The target is a phage tail assembly protein from Rhizobium, and the sequence used here may be a single domain of it. Its site combines helical residues, short stretches of strand and the loops between them. The binder is an 81-residue minibinder. All structures and binding outcomes below come from computation, and none has been measured in an experiment.

Target sequence: MDPVKLSKSYTENGITFDSVELREPTYKEIFRSGLGRPNDWQPTQHGPMLVRYPEVVDAYLERICVNPGYEHIGCLNAVDSLKLEEAVVGFFRELPSPKTSQTD

Starting binder: SKEEALEAFLEEHKGDPDFRRQAKFAILRYRRFRESGLFTAEQIRQNILNAFKRLKNSPDYHSETFDENVERLLRILEAGQ

Backbone model:
Amino acid sequence: MDPVKLSKSYTENGITFDSVELREPTYKEIFRSGLGRPNDWQPTQHGPMLVRYPEVVDAYLERICVNPGYEHIGCLNAVDSLKLEEAVVGFFRELPSPKTSQTD
Amino acid sequence: SKEEALEAFLEEHKGDPDFRRQAKFAILRYRRFRESGLFTAEQIRQNILNAFKRLKNSPDYHSETFDENVERLLRILEAGQ
Repeated sequence: MDPVKLSKSYTENGITFDSVELREPTYKEIFRSGLGRPNDWQPTQHGPMLVRYPEVVDAYLERICVNPGYEHIGCLNAVDSLKLEEAVVGFFRELPSPKTSQTD
Repeated sequence: SKEEALEAFLEEHKGDPDFRRQAKFAILRYRRFRESGLFTAEQIRQNILNAFKRLKNSPDYHSETFDENVERLLRILEAGQ
């Protein structure tokens, strides 16, 4: 996966970076760690809604930040933090599927 | 207080970091979903139970008191509403 390009350069813990490289989450992380999907459809009193779980996004980032590591990204501004959130959510949006169903 | 009970619960389970993490998620989700007004108490309960079910069913995870621990957490979360 291409690194997530940030809106500016940051320096933290003696390193300077302007992008964050993420690896794909694994089966173990999704199911064994119990993280699940970082967003999912949930029933509400007004019908199904797509709910996002920021705590799940953060838990994935702890595991999948390759360069720089998770300990360096706490200084990111809001825009760049949301770019990482979208990247994490994106791993669950474009899963390979057979061309036998159009309803997923 | 509820906060003290929740912190004691999390400390009690520090030896099971996978369970403890799911418990922290449940605490955060319970508060968020209650404050939103969008979910019934039963819908919130089911969201939390489904997340714990993923952990319970995962390979190599074992806990003989799992269901009891989840029910205890839910009782703390649901108390004093």

The site runs from the target's loop at Arg32 to Gly36, through the segment from Gln42 to Tyr53, to the helix carrying Glu55, Val56 and Arg63. The binder faces it with its second and third helices and the loops that follow each. Both chains have an Arg32. Every variant is made from the baseline, the best design up to that point, and compared with it.

The substitution p.Gln43Leu, in the binder's third helix, leaves predicted binding about the same. Glutamine packs on target Thr44 and hydrogen-bonds to its backbone. Leucine cannot make that bond, but it lies against both Pro43 and Thr44, and binder Phe33 picks up contact with target Tyr53. The added packing may just offset the lost bond. The baseline keeps Gln43.

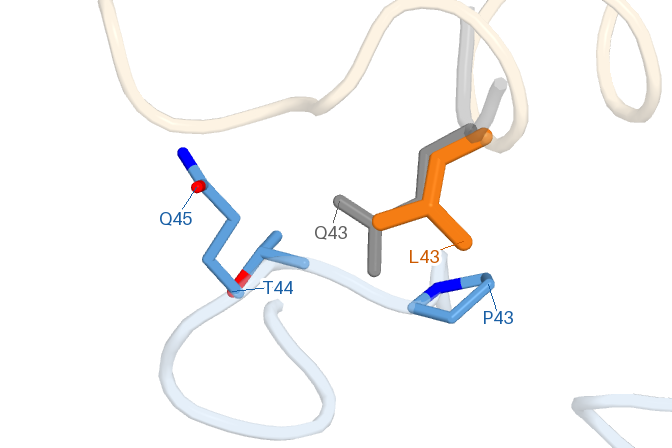
p.Gln43Leu beside target Pro43, Thr44 and Gln45, with the old side chain in gray, the new one in orange and target residues in blue. Only one of the repeated predictions is pictured each time, with dashes for its possible hydrogen bonds; the discussion ignores those that don't recur across predictions.

With p.Leu38Met, in the loop after the second helix, the prediction is level with the baseline. Either residue packs on target Met49 and forms a backbone-to-backbone hydrogen bond with Gln45. Elsewhere, binder Arg54 gains a bond to the target's Gly34 backbone and binder Pro59 leaves target Tyr27. The two hydrophobic side chains appear to do the same job, and Leu38 stays.

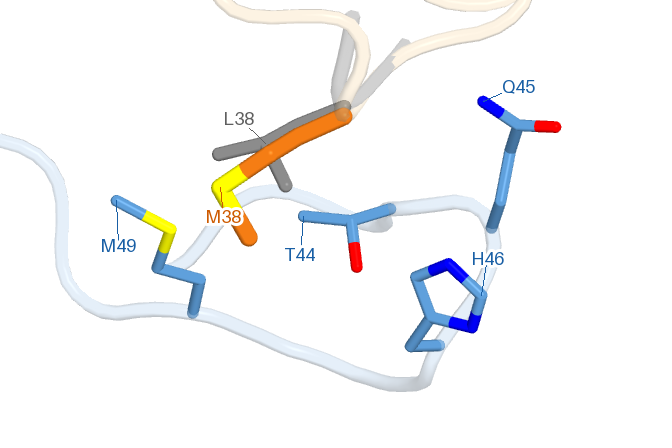
p.Leu38Met near target Gln45, His46 and Met49.

p.Ser58Leu, in the loop after the third helix, is predicted to improve binding. Serine and leucine both touch target Arg32, but leucine offers more nonpolar surface to the arginine's aliphatic stem, which may explain the gain. The binder's own Arg32 also trades a hydrogen bond to the target's Arg52 backbone for a salt bridge with Glu55, and binder Pro59 loses contact with target Tyr27. This variant becomes the baseline.

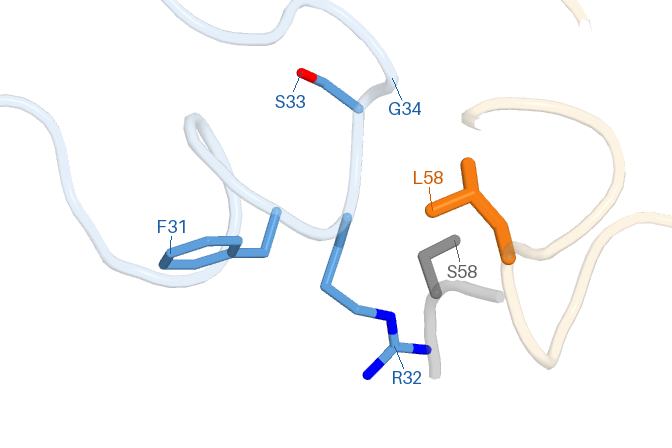
p.Ser58Leu beside target Phe31, Arg32, Ser33 and Gly34.

In the third helix, p.Arg54Asn comes out far behind in the prediction and is dropped. Arginine packs against target Gly36, whereas asparagine finds no lasting contact. Glycine leaves the backbone of the target loop exposed, and the shorter side chain probably cannot reach it.

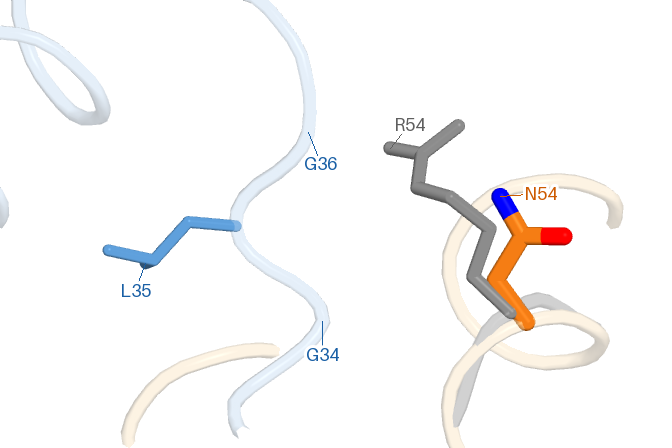
p.Arg54Asn opposite target Gly34, Leu35 and Gly36.

The variant p.Arg29Tyr is predicted to destabilize the complex severely. From the second helix, Arg29 lies against target Tyr53 and forms a salt bridge with Glu55. Tyrosine brings a rigid ring and no positive charge, so it cannot replace that pairing. The variant has no reliable modelled placement on the target, which leaves the cause uncertain. Arg29 is retained.

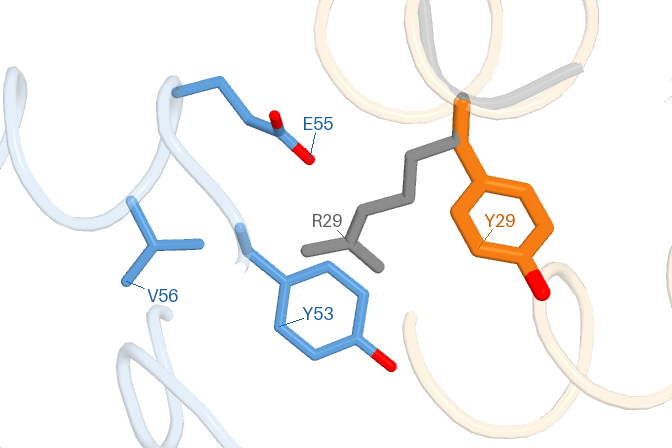
p.Arg29Tyr laid onto the earlier design's pose, with target Tyr53, Glu55 and Val56.

Also in the second helix, p.Arg21Asn scores far below the baseline. Arg21 sits near target Arg63, a like charge that might be expected to repel it. Asparagine removes the charge but holds no contact with the target, while binder Arg32 regains its bond to the target's Arg52 backbone. In the starting design Arg21 also reaches target Ser33, so its length may matter more than the repulsion. The baseline is unchanged.

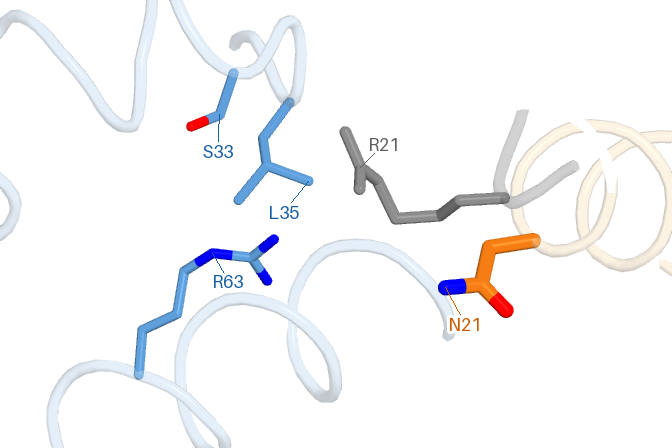
p.Arg21Asn near target Ser33, Leu35 and Arg63.

p.Leu58Trp is predicted to impair binding. Where leucine rests on target Arg32 alone, the indole spreads over Tyr27, Lys28, Phe31 and Arg32. Meanwhile binder Arg32 gives up its salt bridge with Glu55 and returns to the target's Arg52 backbone. The bulky ring may shift how the binder sits, at a cost the wider contact does not repay. Leu58 stays.

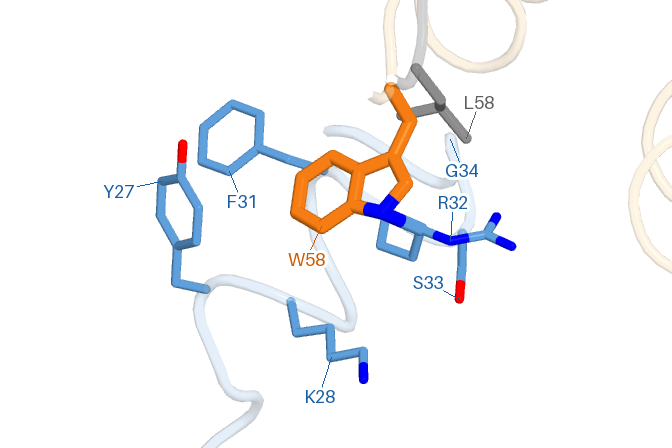
p.Leu58Trp with target Tyr27, Lys28, Phe31 and Arg32.

For p.Phe39Glu, the prediction falls far behind the baseline. Phe39, in the loop between the second and third helices, packs on target Thr44. With glutamate, the binder can no longer be placed with confidence, so its new contacts are unknown. A charged carboxylate is plausibly a poor fit for a space that held an aromatic ring, and the substitution is discarded.

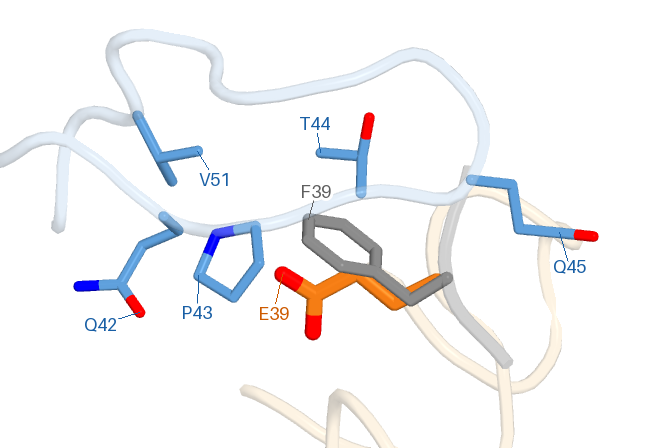
p.Phe39Glu laid onto the earlier design's pose, with target Pro43, Thr44 and Val51.

The substitution p.Leu58Ala scores below the baseline and is not kept. Alanine still touches target Arg32, though a methyl group can cover less of it than leucine does. As with tryptophan, binder Arg32 moves from target Glu55 to the Arg52 backbone. Either the thinner packing or this rearrangement could contribute.

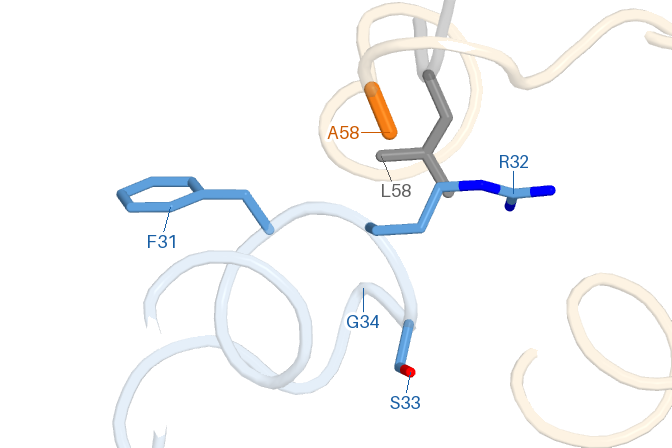
p.Leu58Ala beside target Phe31, Arg32 and Ser33.

p.Leu58Phe comes out behind in the prediction. The ring keeps leucine's contact with target Arg32 and adds Tyr27 and Phe31, and binder Asp18 gains a salt bridge with target Arg32. Binder Arg32 keeps its pairing with Glu55 this time, so losing that pairing cannot account for every setback at position 58. The contacts do not explain this result, and leucine remains.

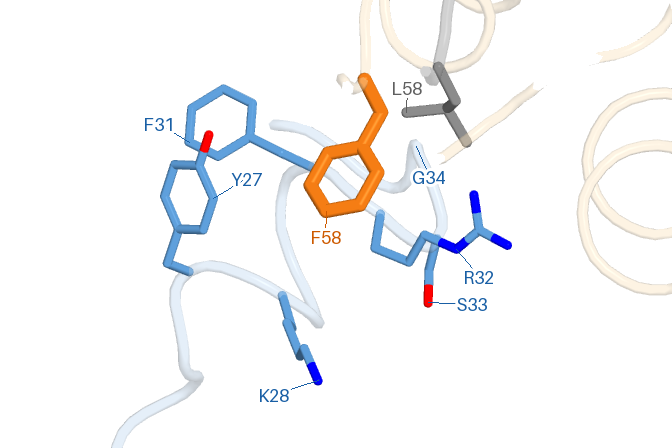
p.Leu58Phe with target Tyr27, Phe31 and Arg32.

At the next position in the loop, p.Pro59Tyr is predicted to destabilize the complex. Proline only grazes target Arg32, and tyrosine makes no consistent contact. Binder Arg54 also loses its packing on target Gly36. Because proline restricts the backbone, it may help indirectly by holding the end of the third helix in position. Pro59 is kept.

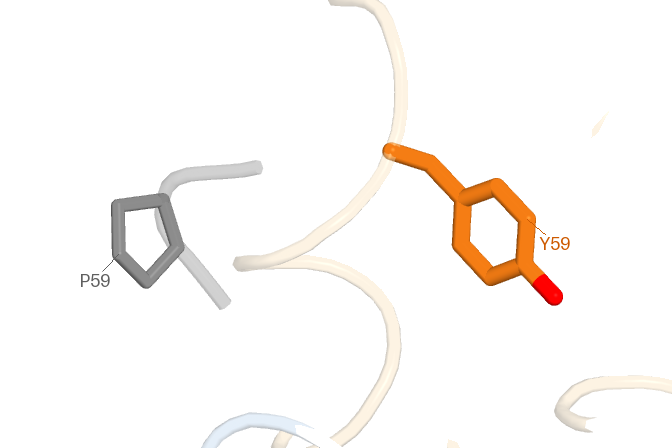
p.Pro59Tyr with the old binder laid onto the new pose and no target residue close enough to draw.

Back in the second helix, p.Arg32Ile is predicted to impair binding greatly. The binder's arginine forms a salt bridge with target Glu55, whereas the short, uncharged isoleucine has no steady partner. Binder Leu28 comes to pack on Glu55, but nonpolar contact is probably little compensation for a lost charge pair. The baseline keeps its arginine.

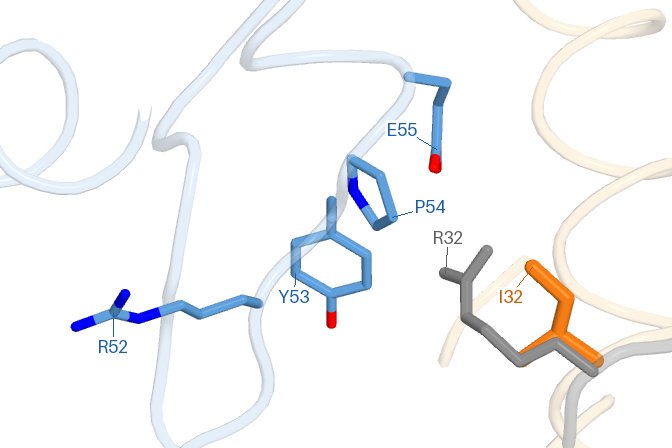
p.Arg32Ile near target Arg52, Tyr53, Pro54 and Glu55.

With p.Leu58Tyr, the design scores below the baseline. Tyrosine packs on target Arg32, as leucine does. Binder Phe33 gains target Tyr53 and binder Phe39 gains target Pro43, while binder Arg32 again exchanges Glu55 for the target's Arg52 backbone. Leu58 stays, and the series suggests that a medium-sized aliphatic side chain fits here better than a small or aromatic one.

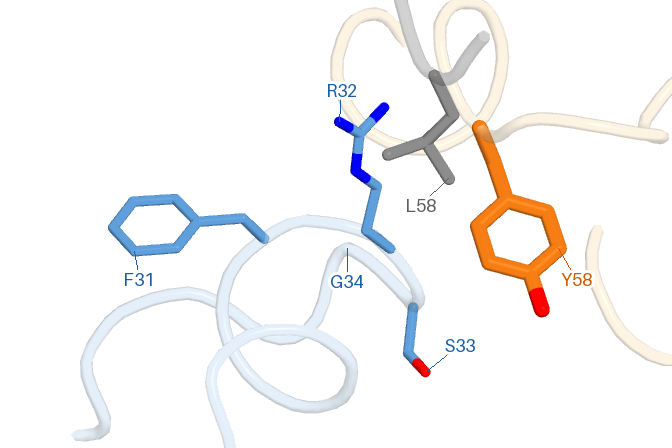
p.Leu58Tyr beside target Phe31, Arg32 and Gly34.

The variant p.Arg21His comes out far behind in the prediction and is set aside. In place of an arginine close to target Arg63, histidine only brushes Ser33, Leu35 and Arg63. Gains elsewhere do not rescue it: binder Arg32 bonds to the target's Arg52 backbone, Phe33 meets target Tyr53, and Leu58 meets target Phe31. Like asparagine, histidine may be too short to engage the target loop.

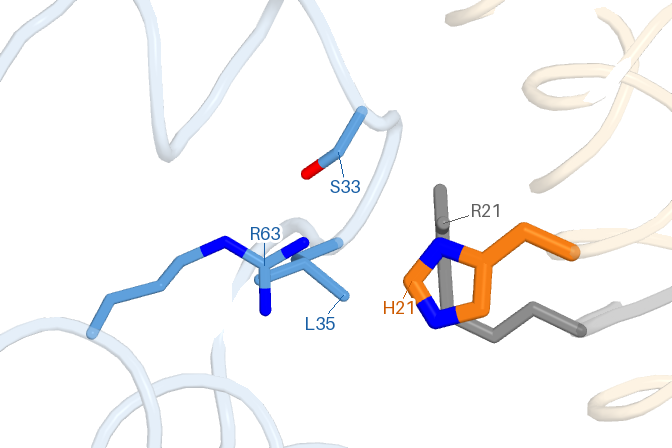
p.Arg21His near target Ser33, Leu35 and Arg63.

p.Phe25Leu is predicted to destabilize the complex strongly. From the second helix, the phenylalanine ring spans target Leu35, Glu55 and Val56. Leucine reaches only Glu55, and binder Gln22 loses its hydrogen bond to the target's Gly34 backbone. Being hydrophobic seems insufficient here without the breadth to bridge the target's loop and helix. Phe25 is retained.

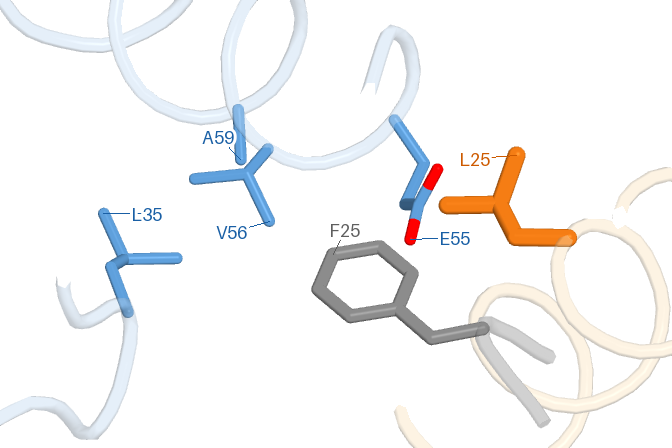
p.Phe25Leu with target Leu35, Glu55, Val56 and Ala59.

Made on the baseline that carries Leu58, p.Gln43Leu is predicted to improve binding. Here glutamine packs on target Thr44 and hydrogen-bonds to the backbones of Thr44 and Gln45. Leucine gives up those bonds and packs on Pro43 and Thr44, while binder Arg54 gains a bond to the target's Leu35 backbone. The same substitution was neutral on the starting design, so its value appears to depend on how the rest of the third helix sits. This variant becomes the baseline, carrying Leu43 and Leu58.

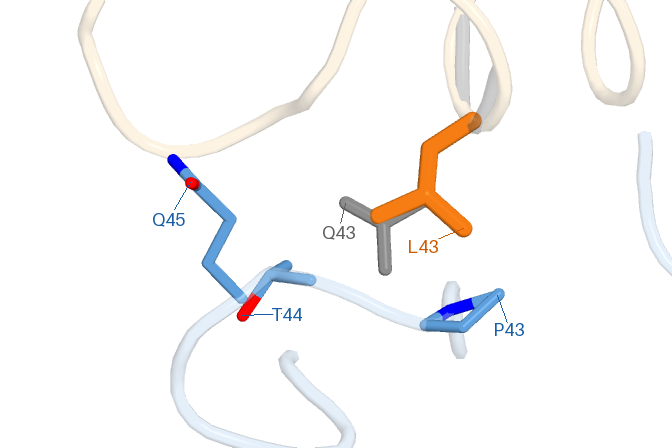
p.Gln43Leu beside target Pro43, Thr44 and Gln45.

The substitution p.Gly15Asp makes no appreciable difference to predicted binding. Position 15 lies in a loop before the second helix, and neither glycine nor aspartate stays in contact with the target. The added charge is probably too far from the interface to matter, and Gly15 remains.

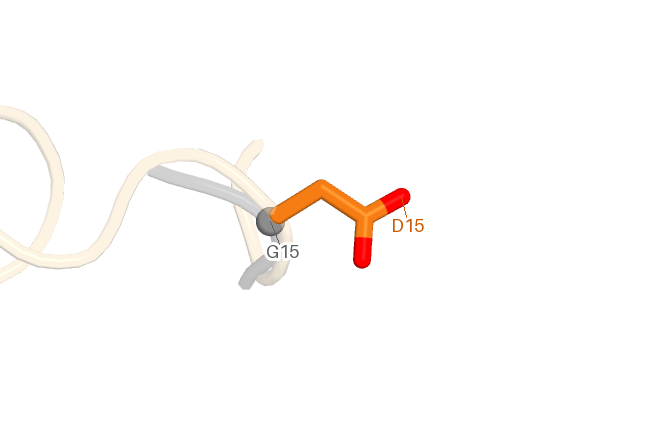
p.Gly15Asp, with no target residue close enough to draw.

p.Arg54Thr scores far below the baseline. In this baseline, Arg54 hydrogen-bonds to the backbones of target Gly34 and Leu35, packs on Gly34 and Gly36, and forms a salt bridge with Asp104. Short, neutral threonine keeps none of this, and a new contact between binder Leu58 and target Phe31 does not make up for it. The substitution is dropped.

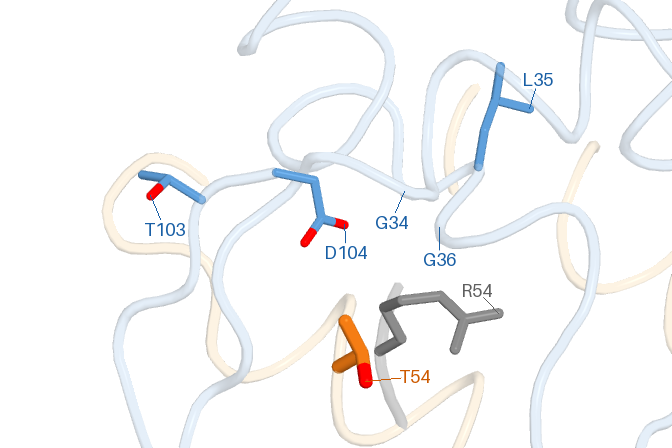
p.Arg54Thr opposite target Gly34, Leu35, Gly36 and Asp104.

On the same baseline, p.Arg54Asn is predicted to impair binding severely. Asparagine loses the arginine's hold on the target's Gly34 to Gly36 loop and on Asp104. Binder Asp60 gains a salt bridge with target Arg32, while binder Arg21 slips off target Leu35. An amide can donate hydrogen bonds, but this position appears to need arginine's reach and perhaps its charge. Arg54 stays.

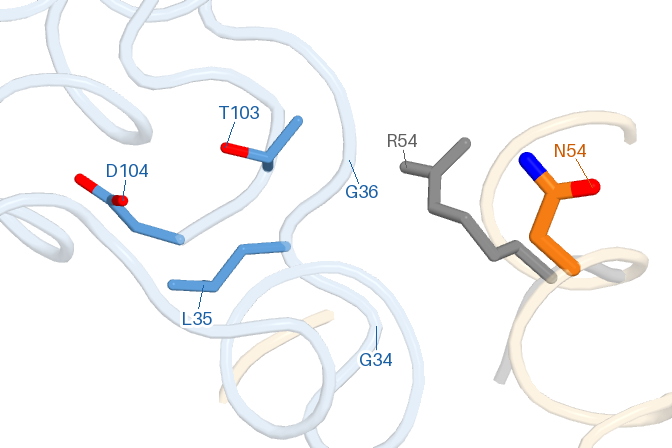
p.Arg54Asn opposite target Gly34, Leu35, Gly36 and Asp104.

The best design overall is p.Gln43Leu + p.Ser58Leu. It comes out far ahead of the starting binder in the prediction, and its interface is modelled with confidence.

Final binder: SKEEALEAFLEEHKGDPDFRRQAKFAILRYRRFRESGLFTAELIRQNILNAFKRLKNLPDYHSETFDENVERLLRILEAGQ

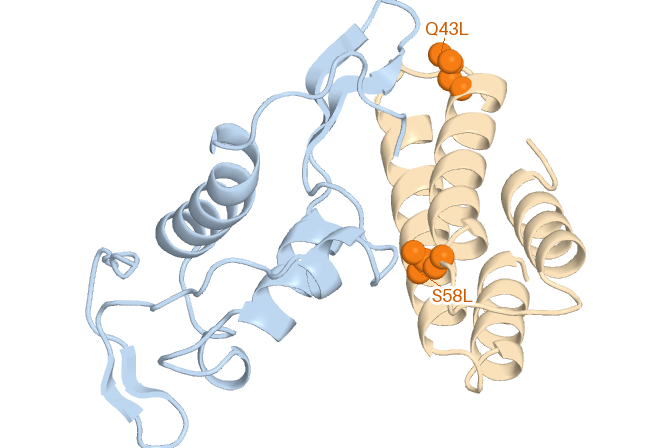
The whole final complex, with the target in pale blue, the binder in pale orange and the side chains of p.Gln43Leu + p.Ser58Leu as orange spheres.

Against this target, the predictions favor long, positively charged side chains at binder positions 21, 29, 32 and 54. Arg29 and Arg32 pair with target Glu55, and Arg29 and Arg54 pair with Asp104. Arg21 and Arg54 also hydrogen-bond to the backbone of the target's Ser33 to Leu35 stretch.

For packing, they favor a broad ring at binder position 25, across target Leu35 and Val56, and phenylalanine over glutamate at 39, against Thr44. Leucine is preferred at 58, on target Arg32, and with that in place also at 43, on Pro43 and Thr44. Position 38 accepts leucine or methionine against target Met49. Binder Gln22, Phe33, Gly37, Thr40 and Asn47 also contact the target, but their preferences are untested.

The predictions argue against shortening or neutralizing the interface arginines, even Arg21 beside the target's like-charged Arg63. They also disfavor shrinking Phe25, putting a negative charge at 39, replacing Pro59 with tyrosine, and using a small or aromatic residue at 58, even when a ring touches more of the target.